The binder, a nanobody, covers a surface of universal stress protein F from Alphaproteobacteria that combines a largely hydrophobic stretch of helices and loops, the edge of a strand, and a neighbouring loop, with acidic side chains scattered across it.

Target sequence: MFKSILVPVAPDHPERLEEQLAIARALAGDDARIAVLSVVETVPLYVAAEVPTVVFERAEDETRAALEKALDGTGLALEVVHGHAPTVILDKMREMAADLVIIRSHKPGLSDWVMGSTAGRVVRHASCSVHVIR

Starting binder: EVQLQASGGGFVQPGGSLRLSCAASGSMDGIWYVGWFRQAPGKEREFVSAILLTPSGASYYADSVKGRFTISRDNSKNTVYLQMNSLRAEDTATYYCAPLITSGSGSGYDYWGQGTQVTVSS

Here is the predicted structure of the unmutated complex.
Amino acid sequence: MFKSILVPVAPDHPERLEEQLAIARALAGDDARIAVLSVVETVPLYVAAEVPTVVFERAEDETRAALEKALDGTGLALEVVHGHAPTVILDKMREMAADLVIIRSHKPGLSDWVMGSTAGRVVRHASCSVHVIR
Amino acid sequence: EVQLQASGGGFVQPGGSLRLSCAASGSMDGIWYVGWFRQAPGKEREFVSAILLTPSGASYYADSVKGRFTISRDNSKNTVYLQMNSLRAEDTATYYCAPLITSGSGSGYDYWGQGTQVTVSS
Repeated sequence: MFKSILVPVAPDHPERLEEQLAIARALAGDDARIAVLSVVETVPLYVAAEVPTVVFERAEDETRAALEKALDGTGLALEVVHGHAPTVILDKMREMAADLVIIRSHKPGLSDWVMGSTAGRVVRHASCSVHVIR
Repeated sequence: EVQLQASGGGFVQPGGSLRLSCAASGSMDGIWYVGWFRQAPGKEREFVSAILLTPSGASYYADSVKGRFTISRDNSKNTVYLQMNSLRAEDTATYYCAPLITSGSGSGYDYWGQGTQVTVSS
């Protein structure tokens, strides 16, 4: 039974959040805290300097809106953070003293056995239980 | 990691059309944008167009290509296209495609690759 659950969701697949939340609720203890986190990774600075700022702003706005819609009626707050996804997830895990992280690993086009780089790094370095959705 | 490869360049007369392709070596999961850029000899690389790989599929264009170029995506082929119509001599450049935001992308790989040459000439 878990009391502090972190749910990282990829911003490019907000539809996958419902499955992660269903698992979080199934594993949650009474009065468990569930935090939903989306990490927006940035390109290297030399690429970013050539891209109109509106492209980055629109992507974040659309992602936030889609995730907020998926969370409507749940009472759960969304946090959106820019950074390197494994690093941000592990930092948030420590900050909230998470006892469970629920993360998706599957990347279409890879062999069934291969774990995505974000999920793999989180599993290797997390100080708590990690539930990996394939 | 995903690798993006631009192709489809060639020689075309002014007013003509070309369609460029940007193909991923694997899944485009974790790639939230694909952008097209171009660089003419002696000039700085410039933004041409971008498409969100979100359900909205929103597209963006530099002022110089609005109304002439159309960016699109074919999910079944993991490919982004740039349809270039009403081509002009000033569109002559090497065209590159690159991911603009990626989940878990490694810093330090060559975002630009080799590109594909488009030449608009009589």

All structures and binding changes here are computed predictions, not measurements. Numbering is sequential along each chain, with no antibody scheme. Swaps are always in the binder, and each candidate is built on and compared with the template, the best design so far.

## Candidate 1

Tyr33Pro replaces a CDR1 ring lying on target Val55, Phe56 and Ala59. Gly104Tyr, in CDR3, replaces a glycine whose backbone bonds to target Glu41. Together they increase predicted affinity, giving a new template. Pro33 keeps only target Val55, while Tyr104 retains the bond and adds packing on target Thr118, a possible source of the gain.

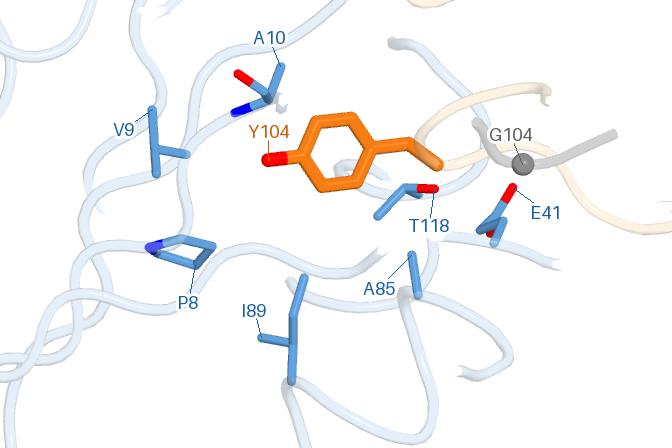
Gly104Tyr near target Glu41 and Thr118, with old side chains gray, new ones orange and target residues blue. Only one of the repeated predictions is pictured each time, with dashes for its possible hydrogen bonds; the description keeps to bonds found in a majority of the models.

## Candidate 2

The swaps are Gly30Leu, Ala58Met, Leu100Gly and Tyr104Asn. The old residues bond to target Asp12, graze Glu62, cover Val51 and Phe56, and engage Glu41 and Thr118, respectively. The modelled interaction is far weaker than the template's. No reliable pose emerges; losing leucine's hydrophobic cover is one of several possible causes.

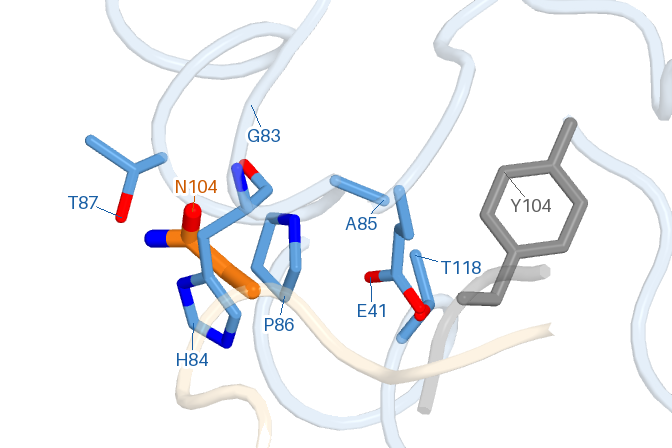
Tyr104Asn laid onto the earlier pose, near target Glu41 and Thr118.

## Candidate 3

Asp29Ser removes a charge that pairs with target Arg16 but sits near target Asp12. Tyr104Arg replaces the ring on target Thr118. The pair seems to leave predicted affinity intact, and the template stays. Arg104 keeps the backbone bond to target Glu41, and Ser29 makes only glancing contact. Lost attraction and relieved repulsion may cancel.

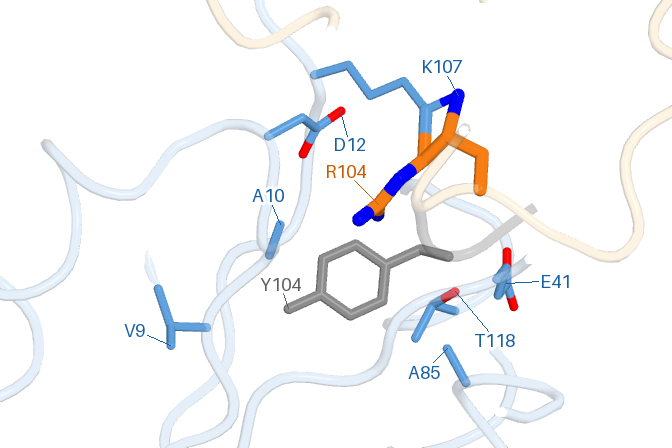
Tyr104Arg near target Glu41 and Thr118.

## Candidate 4

Pro33Leu changes a residue touching target Val55, and Ser105Thr one backbone-bonded to target Glu41. With both, the binder is predicted to bind about as tightly, so neither is kept. Leu33 reaches target Phe56 and Ala59, but Thr105 loses the bond, perhaps offsetting that packing.

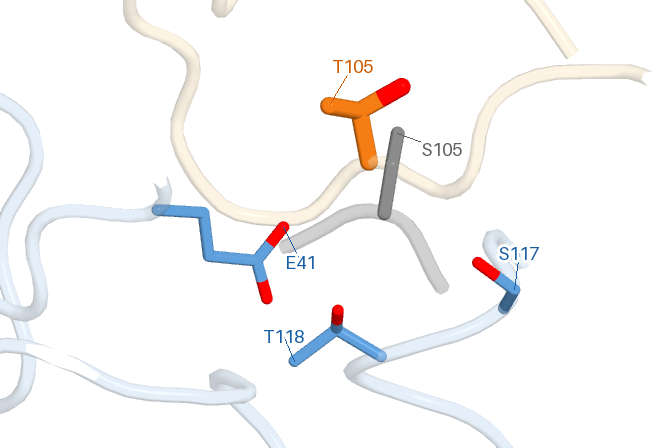
Ser105Thr near target Glu41, Ser117 and Thr118.

## Candidate 5

Leu100Tyr and Ile101Val alter CDR3 residues that both rest on target Phe56, with Leu100 also on target Val51. They appear to impair predicted binding severely. The complex has no dependable pose, possibly because tyrosine fits this hydrophobic spot poorly.

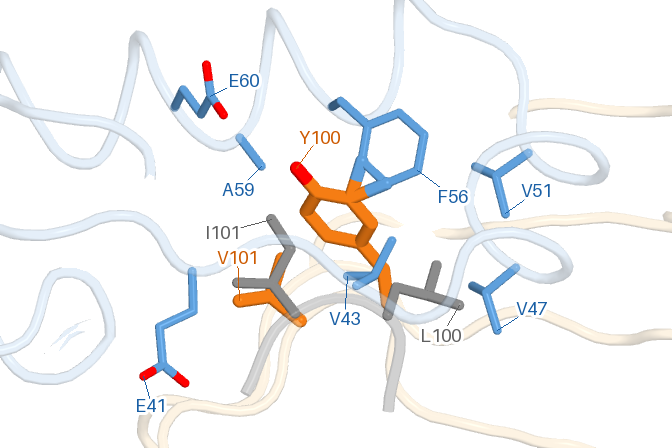
Leu100Tyr and Ile101Val near target Val51 and Phe56.

## Candidate 6

Asp29Ser again removes the charge between target Asp12 and Arg16. Trp32Tyr shrinks a ring spanning target Pro11, Asp12, Ala59, Glu60 and Thr63, and Gly106Leu fills a position without steady contact. The computed verdict is stabilizing for binding, and this becomes the template.

Ser29 hydrogen-bonds to target Asp12, and Tyr32 keeps target Pro11 and Thr63. Leu106 packs on target Val43 and bonds through its backbone to target Glu41, while binder Leu100 gains a backbone bond to target Val43. Firmer CDR3 anchoring may outweigh the smaller ring.

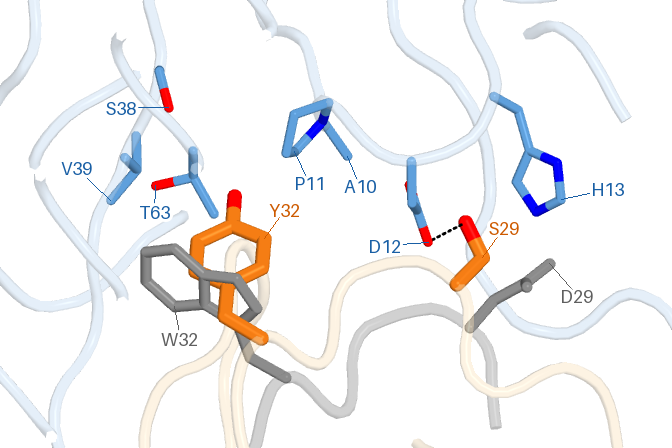
Trp32Tyr and Asp29Ser near target Pro11, Asp12 and Thr63.

## Candidate 7

Tyr32Ile replaces the ring on target Pro11 and Thr63, Pro33Arg the residue on target Val55 and Ala59, and Ala58Met one with no steady partner. These swaps sharply decrease predicted affinity. The pose is uncertain, though a charge against hydrophobic residues and a missing ring are plausible costs.

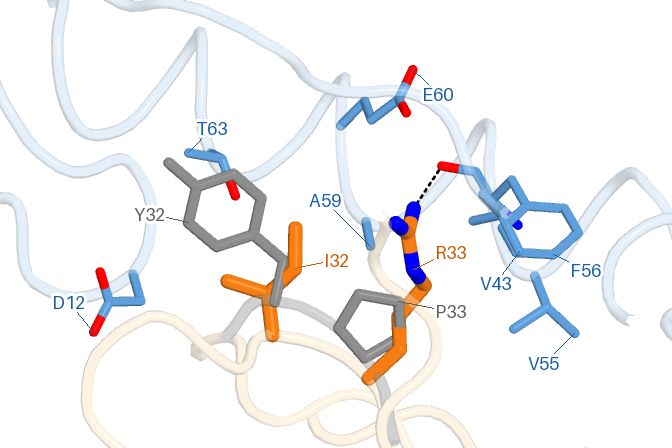
Tyr32Ile and Pro33Arg near target Val55, Ala59 and Thr63.

## Candidate 8

This candidate carries Tyr32His, Tyr104Lys and Ser107Asp. Tyr32 lies on target Pro11 and Thr63, Tyr104 now only skims the target, and Ser107 bonds to target His84. The predicted interaction is weaker than the template's. His32 bonds to target Thr63 and Asp107 forms a salt bridge with target Arg121, but these apparently cannot replace the lost packing on target Pro11 and binder Leu100's lost backbone bond.

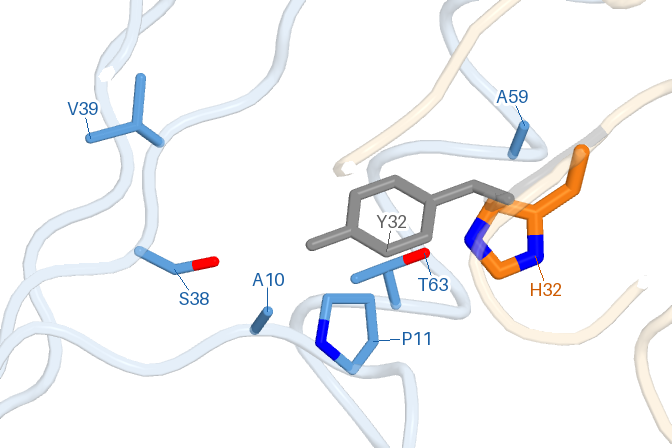
Tyr32His near target Pro11 and Thr63.

## Candidate 9

Ser27Ala changes a residue brushing target His13, Tyr32Phe the ring on target Pro11 and Thr63, and Leu100Arg the leucine engaging target Val43 and Val51. The set seems to diminish modelled affinity greatly. No pose is trustworthy; arginine among valines is the likeliest liability, though it is not tested alone.

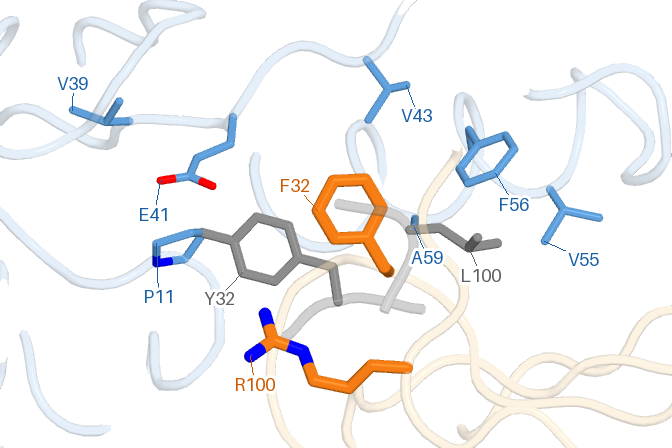
Tyr32Phe and Leu100Arg near target Pro11, Val43 and Phe56.

## Candidate 10

Ser56Ile removes a CDR2 hydroxyl bonded to target Glu62, and Tyr111Phe trims a ring lying on target Val43, Pro44 and Val47. With these, the binder is expected to bind less tightly. Phe111 keeps the same partners, whereas Ile56 merely rests against the glutamate, suggesting that this acid prefers a hydrogen-bond donor.

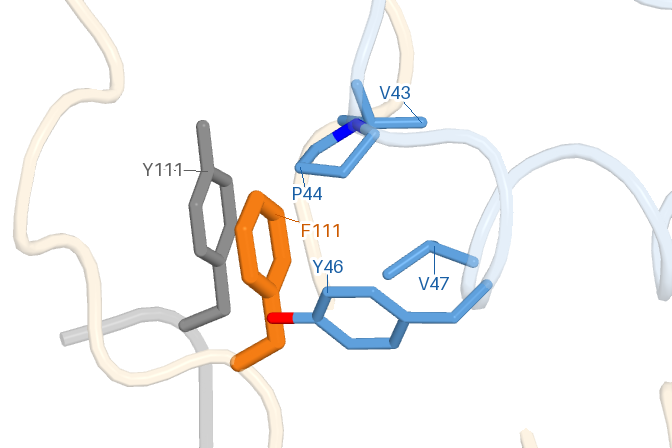
Tyr111Phe near target Val43, Pro44, Tyr46 and Val47.

## Candidate 11

Ala50Thr enlarges a residue against target Val55, Tyr104Asn replaces a ring skimming target Glu41, Ala85 and Thr118, and Ser107Asp replaces the partner of target His84. They appear to impair predicted binding heavily. Without a credible pose, contacts cannot explain the drop.

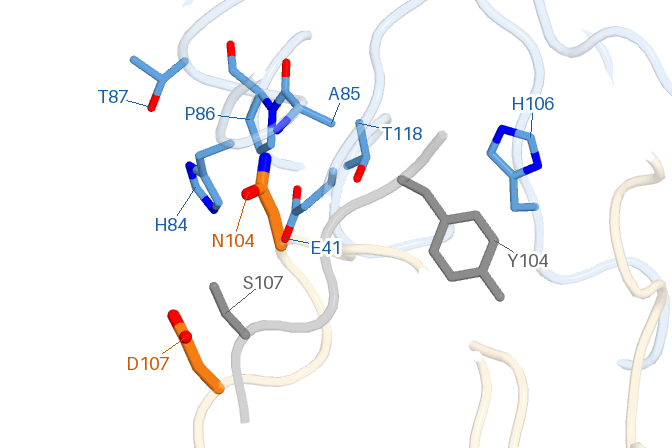
Tyr104Asn and Ser107Asp laid onto the earlier pose, near target His84 and Thr118.

## Candidate 12

The swaps are Tyr32Gln, Ala50Thr, Ser103Gly and Tyr111Asn. The old residues touch target Pro11 and Thr63, Val55, Ala10, and the patch around Pro44, respectively. The computed verdict is strongly destabilizing. No convincing pose remains, plausibly because polar amides replace both aromatic rings.

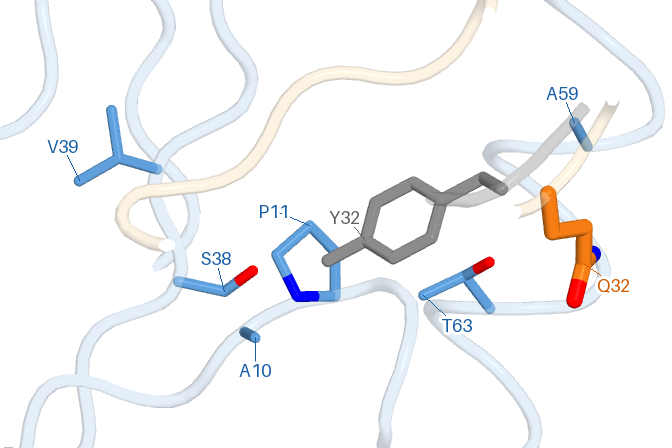
Tyr32Gln near target Pro11 and Thr63.

## Candidate 13

Pro33Leu changes the residue on target Val55 and Ala59, and Ala58Ser one without steady contact. Ile101Gly removes a side chain on target Val40 and Phe56, and Tyr111Trp enlarges the ring on target Val43, Pro44 and Val47. The combination increases predicted affinity and becomes the template.

Leu33 takes up target Phe56, which Gly101 leaves. Ser58 bonds to target Glu62, and Trp111 adds target Tyr46. Leu33 brought no net gain in candidate 4, so any benefit from it may depend on its companions.

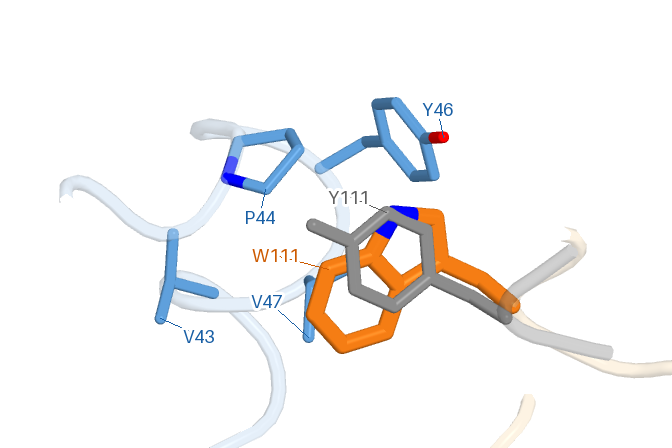
Tyr111Trp near target Val43, Pro44, Tyr46 and Val47.

## Candidate 14

Tyr32Trp enlarges the ring on target Pro11, Asp12 and Thr63, and Tyr104Arg replaces the ring skimming target Thr118. Carrying both, the binder forms a stronger predicted interaction and takes over as the template. Trp32 extends to target Ala10 and Val40, and Arg104 leans on target His106. The broader ring probably contributes, although neither swap is isolated.

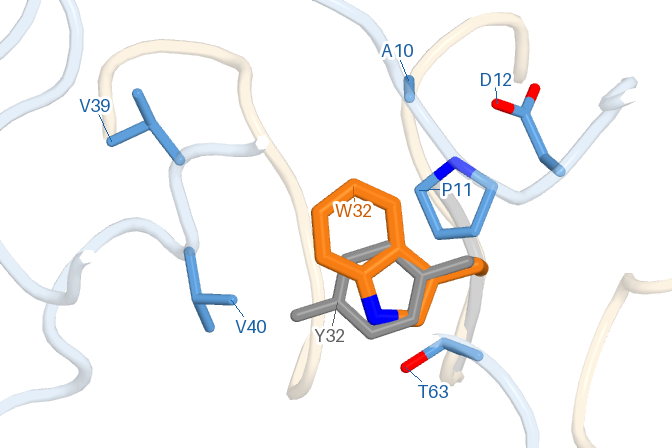
Tyr32Trp near target Ala10, Pro11, Val40 and Thr63.

## Candidate 15

Thr54Asp puts a charge where threonine touches target Pro11. Thr102Ser trims a residue that packs on target Glu41 and pairs with its backbone. The swaps seem to diminish predicted affinity drastically. The pose is unresolved; repulsion near target Asp12 or a looser CDR3 could be responsible.

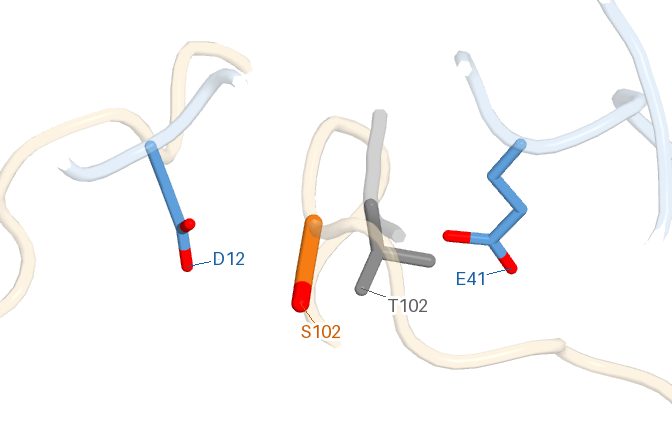
Thr102Ser near target Asp12 and Glu41.

## Candidate 16

Ser27Thr, Leu52Val, Ser103Thr and Ser107Phe alter residues that respectively touch target Pro108, cover Ala59 and Glu62, bond to Thr118, and graze Glu41. The binder appears to bind about as tightly in the prediction, and the template stands. Val52 loses target Glu62, Thr103 shifts to target Ala10, and Thr27 and Phe107 hardly engage. Small gains and losses may balance.

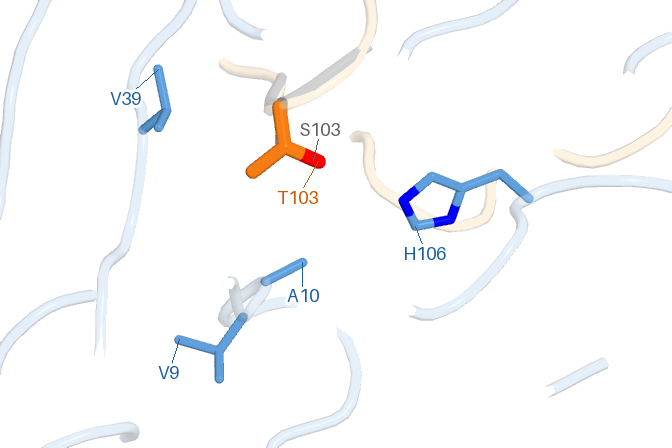
Ser103Thr near target Ala10 and His106.

## Candidate 17

Gly30Ser replaces the glycine backbone-bonded to target Asp12. Trp32Tyr and Trp111Tyr shrink the rings around target Pro11 and Pro44. Together they appear to impair predicted binding greatly.

Ser30 loses its bond, binder Ser29 releases target His106, and Tyr32 no longer reaches target Ala10 or Val40; Tyr111 keeps its partners. Both tyrosines served in earlier templates, so disturbing CDR1 at the glycine is a plausible cause.

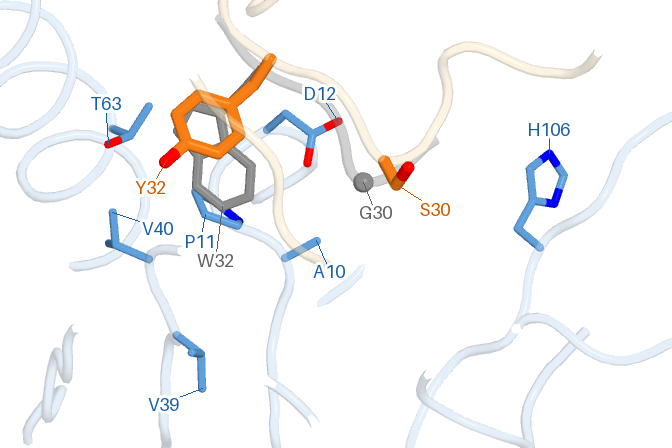
Trp32Tyr and Gly30Ser near target Pro11, Asp12 and His106.

## What the predictions favor

The best design is candidate 14, predicted to bind far better than the start, with a confidently modelled interface. It carries Asp29Ser, Tyr33Leu, Ala58Ser, Ile101Gly, Gly104Arg, Gly106Leu and Tyr111Trp, with Trp32 restored.

Final binder: EVQLQASGGGFVQPGGSLRLSCAASGSMSGIWLVGWFRQAPGKEREFVSAILLTPSGSSYYADSVKGRFTISRDNSKNTVYLQMNSLRAEDTATYYCAPLGTSRSLSGYDWWGQGTQVTVSS

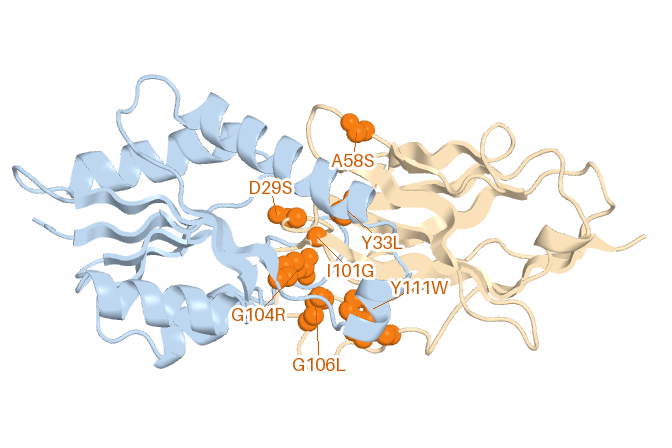
The final complex, target pale blue and binder pale orange, with side chains that differ from the start as orange spheres.

The predictions favor large aromatic rings at binder position 32, against target Ala10, Pro11 and Val40, and at 111, against target Pro44, Tyr46 and Val47. Between them, binder Leu33 and Leu100 suit the hydrophobic surface of target Val51, Val55 and Phe56, supported by framework Phe37, Phe47 and Tyr60.

The target's acids are met by hydrogen bonds: Glu62 by the hydroxyls of binder Ser56 and Ser58, Asp12 by the backbone of binder Gly30, and Glu41 by the backbones of binder Thr102 and Leu106. Framework Arg45 pairs with target Glu50.

Because swaps always come in groups, the cautions are inferences. The predictions argue against replacing binder Gly30 or Leu100, putting nonaromatic residues at 32 or 111, adding charge at 33 or 54, or removing the hydroxyl at 56. Binder Thr50, Met58, Asn104 and Asp107 also recur only in candidates with weaker predicted binding.